The target is tRNA pseudouridine synthase A from the PVC group.

Target sequence: MSTRYKMKISYDGTNYAGWQVQPKHRTVQGEIEHLLREMTGQKRVRLESSGRTDTGVHARAQVAHFDVKEPIKDAGYFQRGLNAQIDRDIRILTLEKVSSDFHARFSAVGKEYRYFIYNGMIVPPTKRLYRLQEGRALDVDRMRAAAALLVGTHDFAPFAANRKVPIKDTVRTIHSCYVRKHGADITFEVQGNGFLYKMVRGLAGFLIHVGIGRLEPDSAIDILEHGKRTAKVQTAQPHGLFLWKVFY

Starting minibinder sequence: DEDEYTDEEQELLDDAFEVLDDYIENNPEDFEEYYEILERFLEEFANAPSDKLEEILFEFADEVERVAEER

Modelled complex:
Amino acid sequence: MSTRYKMKISYDGTNYAGWQVQPKHRTVQGEIEHLLREMTGQKRVRLESSGRTDTGVHARAQVAHFDVKEPIKDAGYFQRGLNAQIDRDIRILTLEKVSSDFHARFSAVGKEYRYFIYNGMIVPPTKRLYRLQEGRALDVDRMRAAAALLVGTHDFAPFAANRKVPIKDTVRTIHSCYVRKHGADITFEVQGNGFLYKMVRGLAGFLIHVGIGRLEPDSAIDILEHGKRTAKVQTAQPHGLFLWKVFY
Amino acid sequence: DEDEYTDEEQELLDDAFEVLDDYIENNPEDFEEYYEILERFLEEFANAPSDKLEEILFEFADEVERVAEER
């Protein structure tokens, strides 16, 4: 009875309280769902993403799906209509009809995040919202050594934010974890099957502390083995983080 | 009209989302039921005084857990 559409979405998260609809605050999901209701005439349209992004976190290529009762006659025209109306910090990159078996979350087999650091005293103004500034020299070779130890299946609770309601499964798999340097730009790239609350920001914070010499690279093993968050892991700010790609 | 949530209040919302994500990951066939519970939680959270938000979070977590245990 309904037709499913998949959209790929890029957004600057600076002015949003993340992806997920919630009271009081603008969210990326909320803005898009509002337009979907208006453009389809449906009272309810649920836009289901591959996963949430935190307040202030960006996305290069978030993926979501939604269902409509009446098929969209011209998906390209509909996409242009969305982009003409939504604020410029959100862009619908693609819109395509998909099988009803496709699910943005459950069909996904993994995700890639990238965390961008500017290693210098003065971040370029045009990059200030998209780079964590770190003025202390980062030893990238040490950061790479630490990153390599994070690969594999582990209990990543030590790198996740604390919470009041314990969750049952904090085991995740990191498939790859790289640190790249191009001039003052240092990028942490991580791919895995799923990530805990603020986990990538915790990993980035840890790697920065390794890079400035506050922690040894093999502290990664010690932190993972202790099974709980310590003061050694400090969550990096959200503006350096991008949801880069969702794998299907 | 809208006051911002404090950092602590926002963390309660984020906790609820994380609880839901964990149960959905382990029980994907119950997705619609979890979504309905989330919608009720968000409405209740929006209308509650600040000193009730933690209780509302724990009630939400209990409801999600009960759905998972019925399986």

Every structure and binding outcome here comes from computation, and none from experiment.

Q: Could you tell me whether Y5F+D15E+D22H+Y35Q improves the binder's affinity?

A: No, predicted affinity is steady, so the starting design remains the parent, the best design so far. Binder E15 adds a hydrogen bond to the backbone of target V165, H22 reaches target K168, and F5 and Q35 keep their predecessors' contacts. Binder E18 loses its salt bridge to target R52, so gains and losses may cancel.

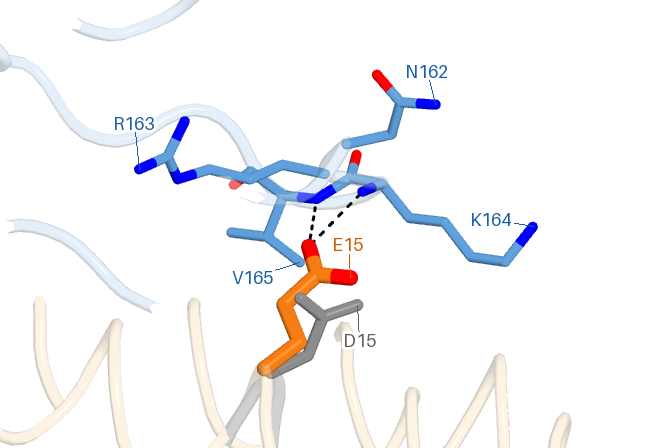
D15E beside target R163, K164 and V165, with the old side chain gray, the new one orange and target residues blue. These views use one predicted model apiece and draw its polar contacts as dashes; the text counts only contacts that most of the models share.

Q: Where does E2P+E4S+E18D+F31Y land relative to the parent?

A: Above it in predicted affinity, making this the new parent. Binder Y31 keeps its ring against target E48 and F106 and, now carrying a hydroxyl, hydrogen-bonds to target E48 and H103. The shorter D18 still pairs with target R52 and R163, while P2 and S4 make little contact. The tyrosine is a plausible contributor, but this round does not isolate it.

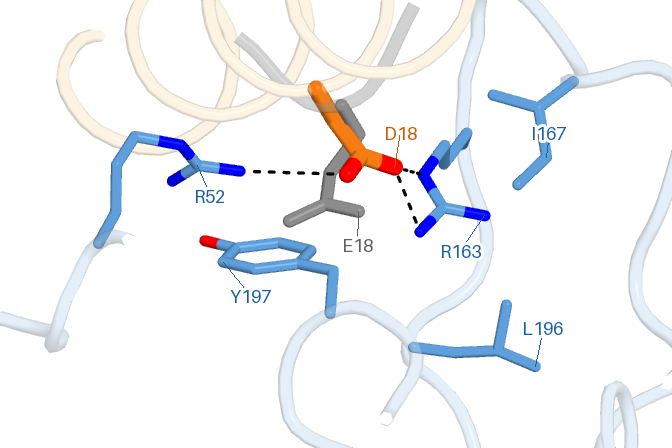
E18D with target R52, R163 and Y197.

Q: What does I24A do to affinity?

A: It raises predicted affinity and is carried forward. Alanine rests against target F106 as isoleucine did. Elsewhere, binder E65 gains a salt bridge to target K168, and binder Y31 leaves target H103. A smaller side chain may let the first helix settle more comfortably, though the contacts show no clear cause.

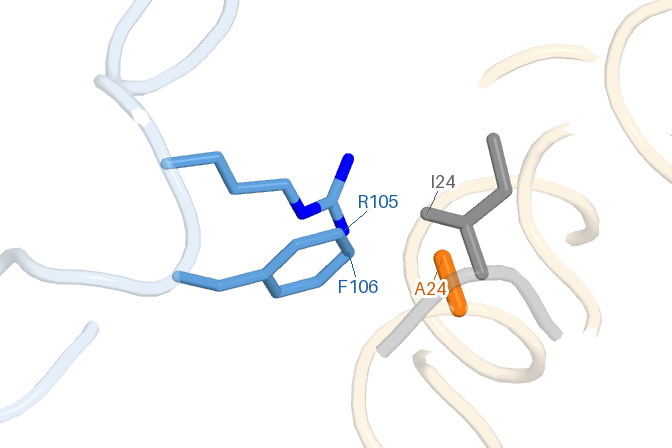
I24A beside target R105 and F106.

Q: Does Y5F+E39S improve affinity?

A: No, computed affinity holds level, and the parent stays. Binder F5 lies against target P23, K24 and H25 just as tyrosine does, which suggests the hydroxyl is dispensable. S39 gives up the salt bridge to target R44 with no evident net cost.

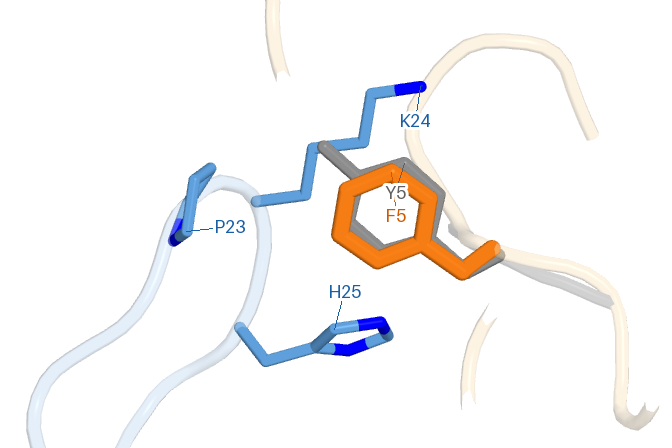
Y5F beside target P23, K24 and H25.

Q: How does E11L+D14E compare with the parent?

A: It falls below in predicted affinity and is dropped. Leucine cannot keep binder E11's salt bridge to target K198. The longer E14 picks up that lysine and retains the hydrogen bond to target Y197. Supplying the charge from another position may be a poor substitute, although either substitution could be responsible.

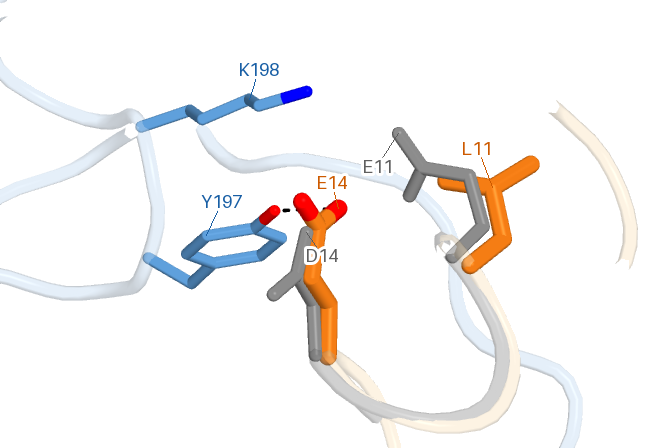
D14E and E11L with target Y197 and K198.

Q: What is the effect of D3E+L13A+E39V+F58I?

A: It lowers modelled affinity. Binder A13 only grazes target Q22, where leucine packed, and I58 loses the phenylalanine's contact with target K164 and V165. V39 cannot pair with target R44, and E3 remains peripheral. Lost nonpolar packing is a reasonable explanation, but the effects cannot be separated.

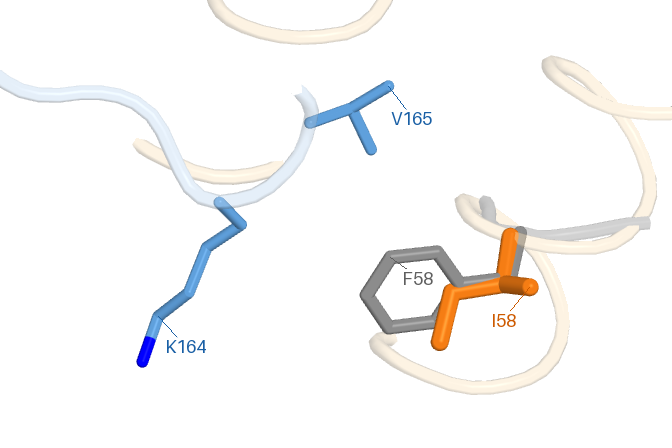
F58I with target K164 and V165.

Q: Would F17Q improve affinity?

A: No, predicted affinity drops. Binder F17 lies against target Q20, Q22 and R52, whereas glutamine loses Q22. A broad aromatic face probably covers these flat amide and guanidinium groups better than a narrow, flexible polar chain does.

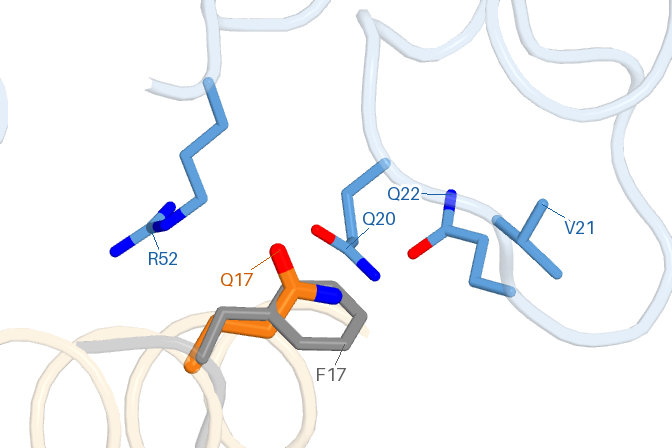
F17Q among target Q20, V21, Q22 and R52.

Q: Where does D22W land against the parent?

A: Below it, by prediction. Binder D22 touches target I167 and hydrogen-bonds to the backbone of target K168. Tryptophan touches both residues but loses that bond, and binder E65 parts from target K168. The large indole may fit poorly against this loop.

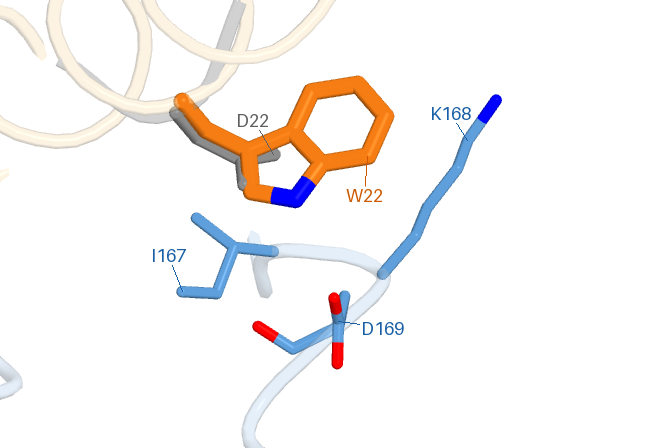
D22W beside target I167, K168 and D169.

Q: What does D15N+F17M do to affinity?

A: It lowers computed affinity. Binder N15 adds a hydrogen bond to the backbone of target V165 but removes a negative charge beside target R163. M17 loses target Q22, as glutamine did. That fits a preference for phenylalanine at binder position 17, though the lost charge may also matter.

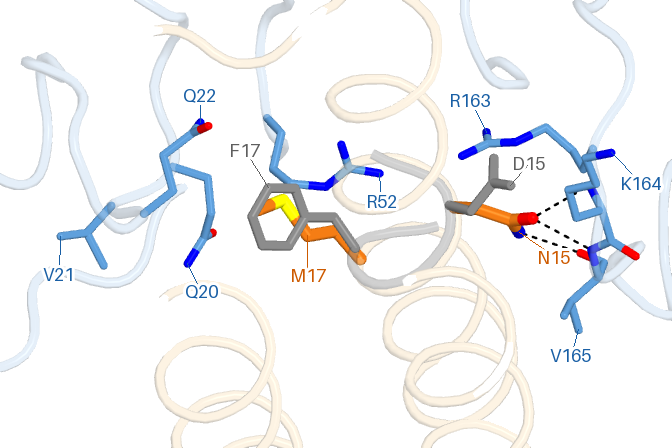
D15N and F17M with target Q20, Q22, R52, R163 and V165.

Q: Can you say whether D22V improves affinity?

A: Predicted affinity is steady, and the parent is retained. Valine keeps contact with target I167 without bonding to the backbone of target K168, and binder D18 loses its pairing with target R52. The backbone bond thus seems optional, which points to bulk as the likelier trouble with tryptophan.

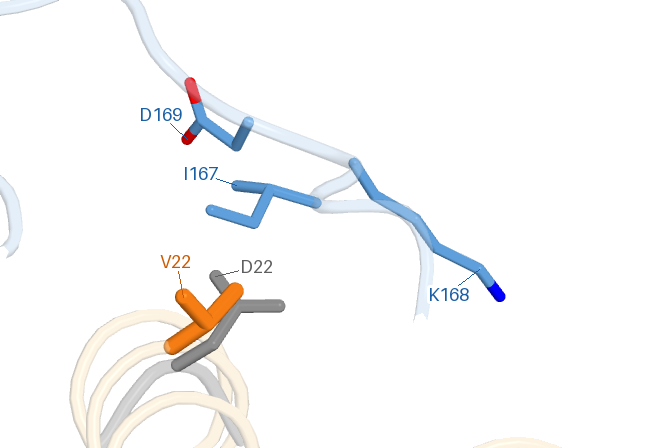
D22V beside target I167, K168 and D169.

Q: Where does D3W+D21Y+Y23Q+A24I stand relative to the parent?

A: Far below it in predicted affinity. Binder D21 forms salt bridges with target R52 and R105. Tyrosine touches these arginines and hydrogen-bonds to target Q20, but cannot balance their charge. Binder Q23 also loses target K168, W3 stays marginal, and I24 undoes an earlier gain. The missing acid is a strong suspect, though not an isolated one.

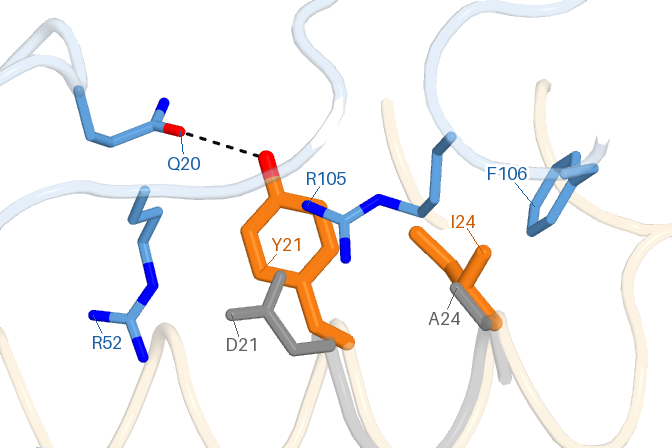
D21Y and A24I with target Q20, R52, R105 and F106.

Q: How does Y5V+E11D+D15E+E39D affect affinity?

A: It lowers modelled affinity sharply. Binder V5 no longer covers target P23, and the shorter D39 loses target R44. D11 keeps target K198 and adds a hydrogen bond to target Y197, while E15 adds one to the backbone of target V165. Binder A24 and Y31 also lose interactions. Every charge is conserved, so side-chain shape and reach probably matter.

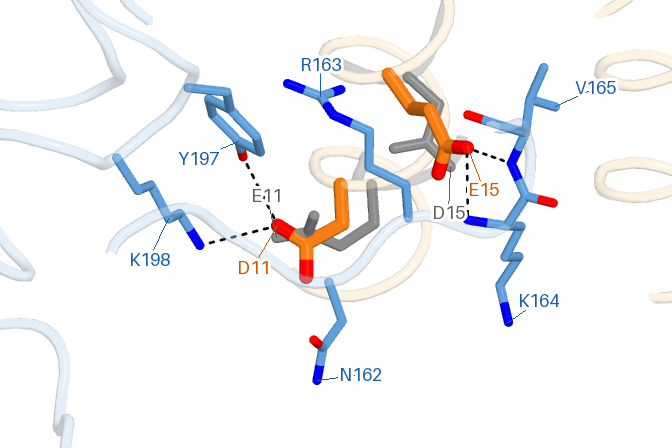
D15E and E11D with target R163, K164, V165, Y197 and K198.

Q: Does F17Y+L57W strengthen binding?

A: No, predicted affinity drops steeply. Binder Y17 gains a hydrogen bond to the backbone of target V21 but loses target Q22. W57 touches target V165 as leucine did, despite its added bulk. Binder L12 leaves target K164, and binder D14 loses its hydrogen bond to target Y197, suggesting that either larger residue may shift the first helix.

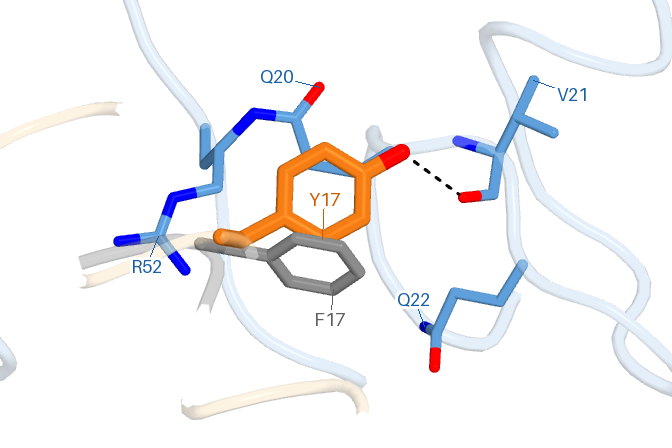
F17Y among target Q20, V21, Q22 and R52.

Q: Where does Y5F alone land?

A: On par with the parent in computed affinity, so it is not adopted. The ring still lies along target P23, K24 and H25, and the binder's backbone still hydrogen-bonds to that histidine. This round supports the inference that the tyrosine hydroxyl contributes little.

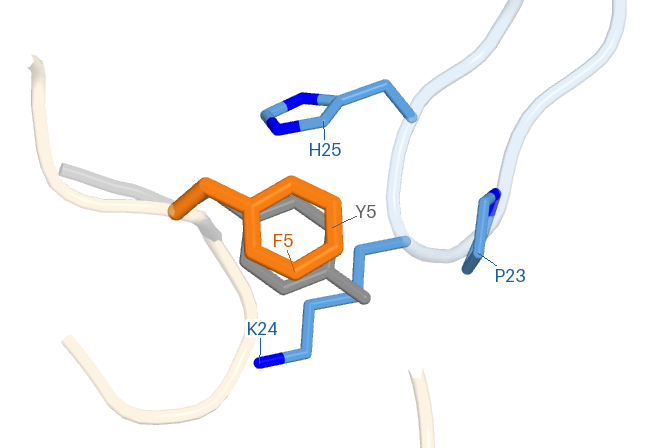
Y5F with target P23, K24 and H25.

Q: What does D3Q do to affinity?

A: It lowers predicted affinity. Either side chain only brushes target K24. The salt bridge from binder E65 to target K168 disappears, but it also does so in neutral rounds, so the contacts do not explain the result. Weaker long-range attraction to a basic surface is one possibility.

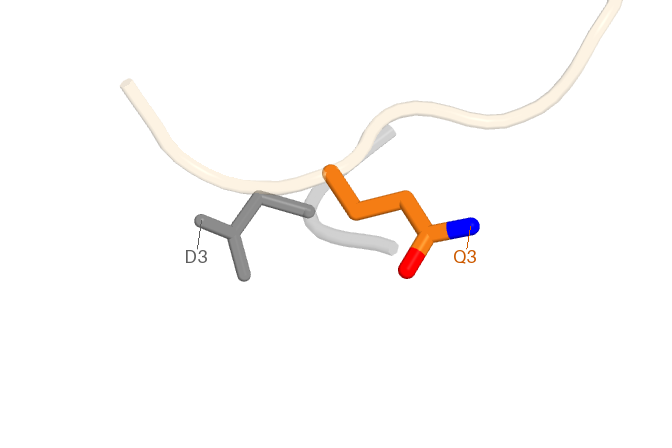
D3Q, with no target residue near enough to draw.

Q: Is affinity improved by Y5W+D15E+L38F+E39D?

A: No, it is predicted to drop. Binder W5 loses target P23 and the hydrogen bond to target H25, D39 loses target R44, and F38 gives up a faint touch on target Q20. E15 again bonds to the backbone of target V165. As E15 and the loss of target R44 each appear in neutral rounds, suspicion leans toward W5 or F38.

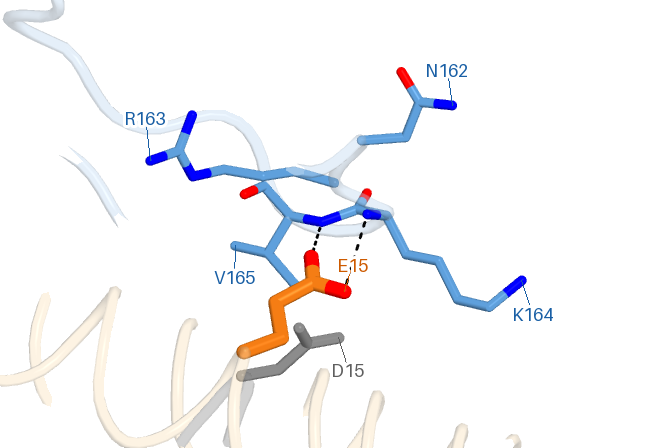
D15E beside target N162, R163, K164 and V165.

Q: How does Y35L+E36D compare with the parent?

A: It lands above in predicted affinity and becomes the parent. Binder L35 touches target E48 as well as R46. D36 forms a salt bridge with target R46, where glutamate had no lasting contact, and binder E39 joins in. Binder Y31 gains packing against target H103 and R105 but loses its hydrogen bond to target E48. Better charge pairing around target R46 may explain the gain, though neither substitution is tested alone.

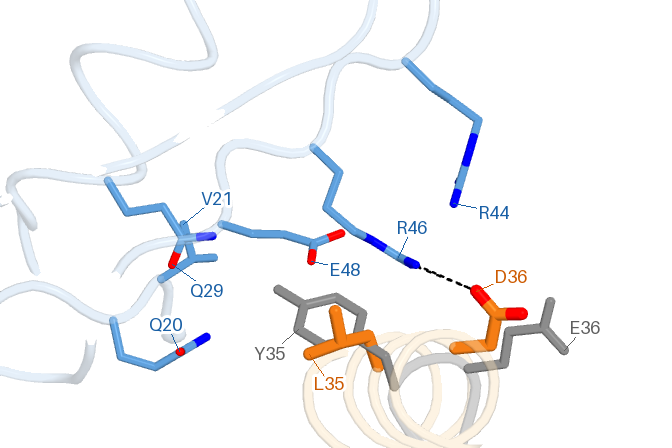
Y35L and E36D with target R44, R46 and E48.

Q: What does E11F+E25V+N26S+E39R do to affinity?

A: It greatly lowers computed affinity, and the parent stays. Binder F11 loses salt bridges to target R163 and K198, V25 to target R105, and R39 to target R44 and R46. S26 loses only a glancing contact with target D169. Stripping acids from across the interface while adding a positive charge probably works against this basic surface.

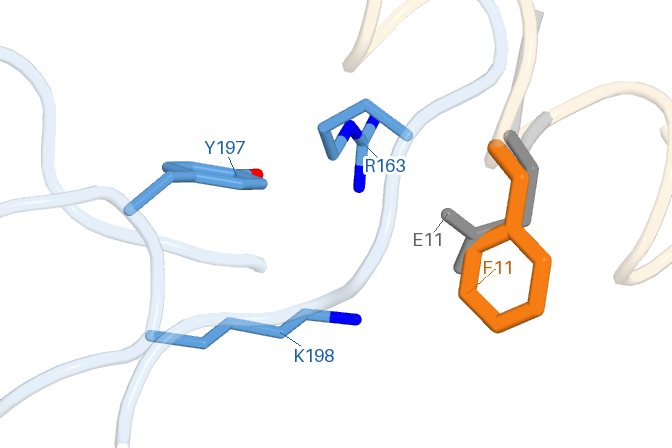
E11F with target R163, Y197 and K198.

Q: Which design is best overall?

A: The one carrying E2P+E4S+E18D+I24A+F31Y+Y35L+E36D. It is predicted to bind far better than the start, with a confidently modelled interface.

Final sequence: DPDSYTDEEQELLDDAFDVLDDYAENNPEDYEEYLDILERFLEEFANAPSDKLEEILFEFADEVERVAEER

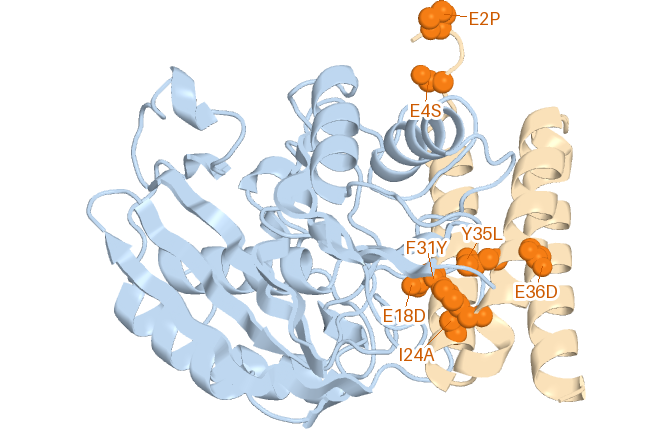
The final complex, with the target pale blue, the binder pale orange and side chains that differ from the start as orange spheres.

Q: What does this target want from a binder?

A: The predictions favor an acidic face set against the target's basic loops. On the binder's first helix, E11, D15, D18, D21 and E25 meet target R52, R105, R163 and K198. On the second, E32, D36 and E39 gather around target R46, with E39 also reaching target R44.

They also favor closely fitted packing: phenylalanine at binder position 17 against target Q20, Q22 and R52, tyrosine or phenylalanine at 5 against target P23, and alanine over isoleucine at 24. Binder Y31 and L35, beside target E48, belong to improved combinations, while L13 and F58 seem worth keeping against target Q22 and V165. Binder position 22 accepts aspartate or valine.

The predictions argue against replacing binder F17, putting tryptophan at 22 or glutamine at 3, and removing several interface acids at once. An added hydrogen bond is no sure gain in predicted affinity when packing or charge pairing is lost along with it.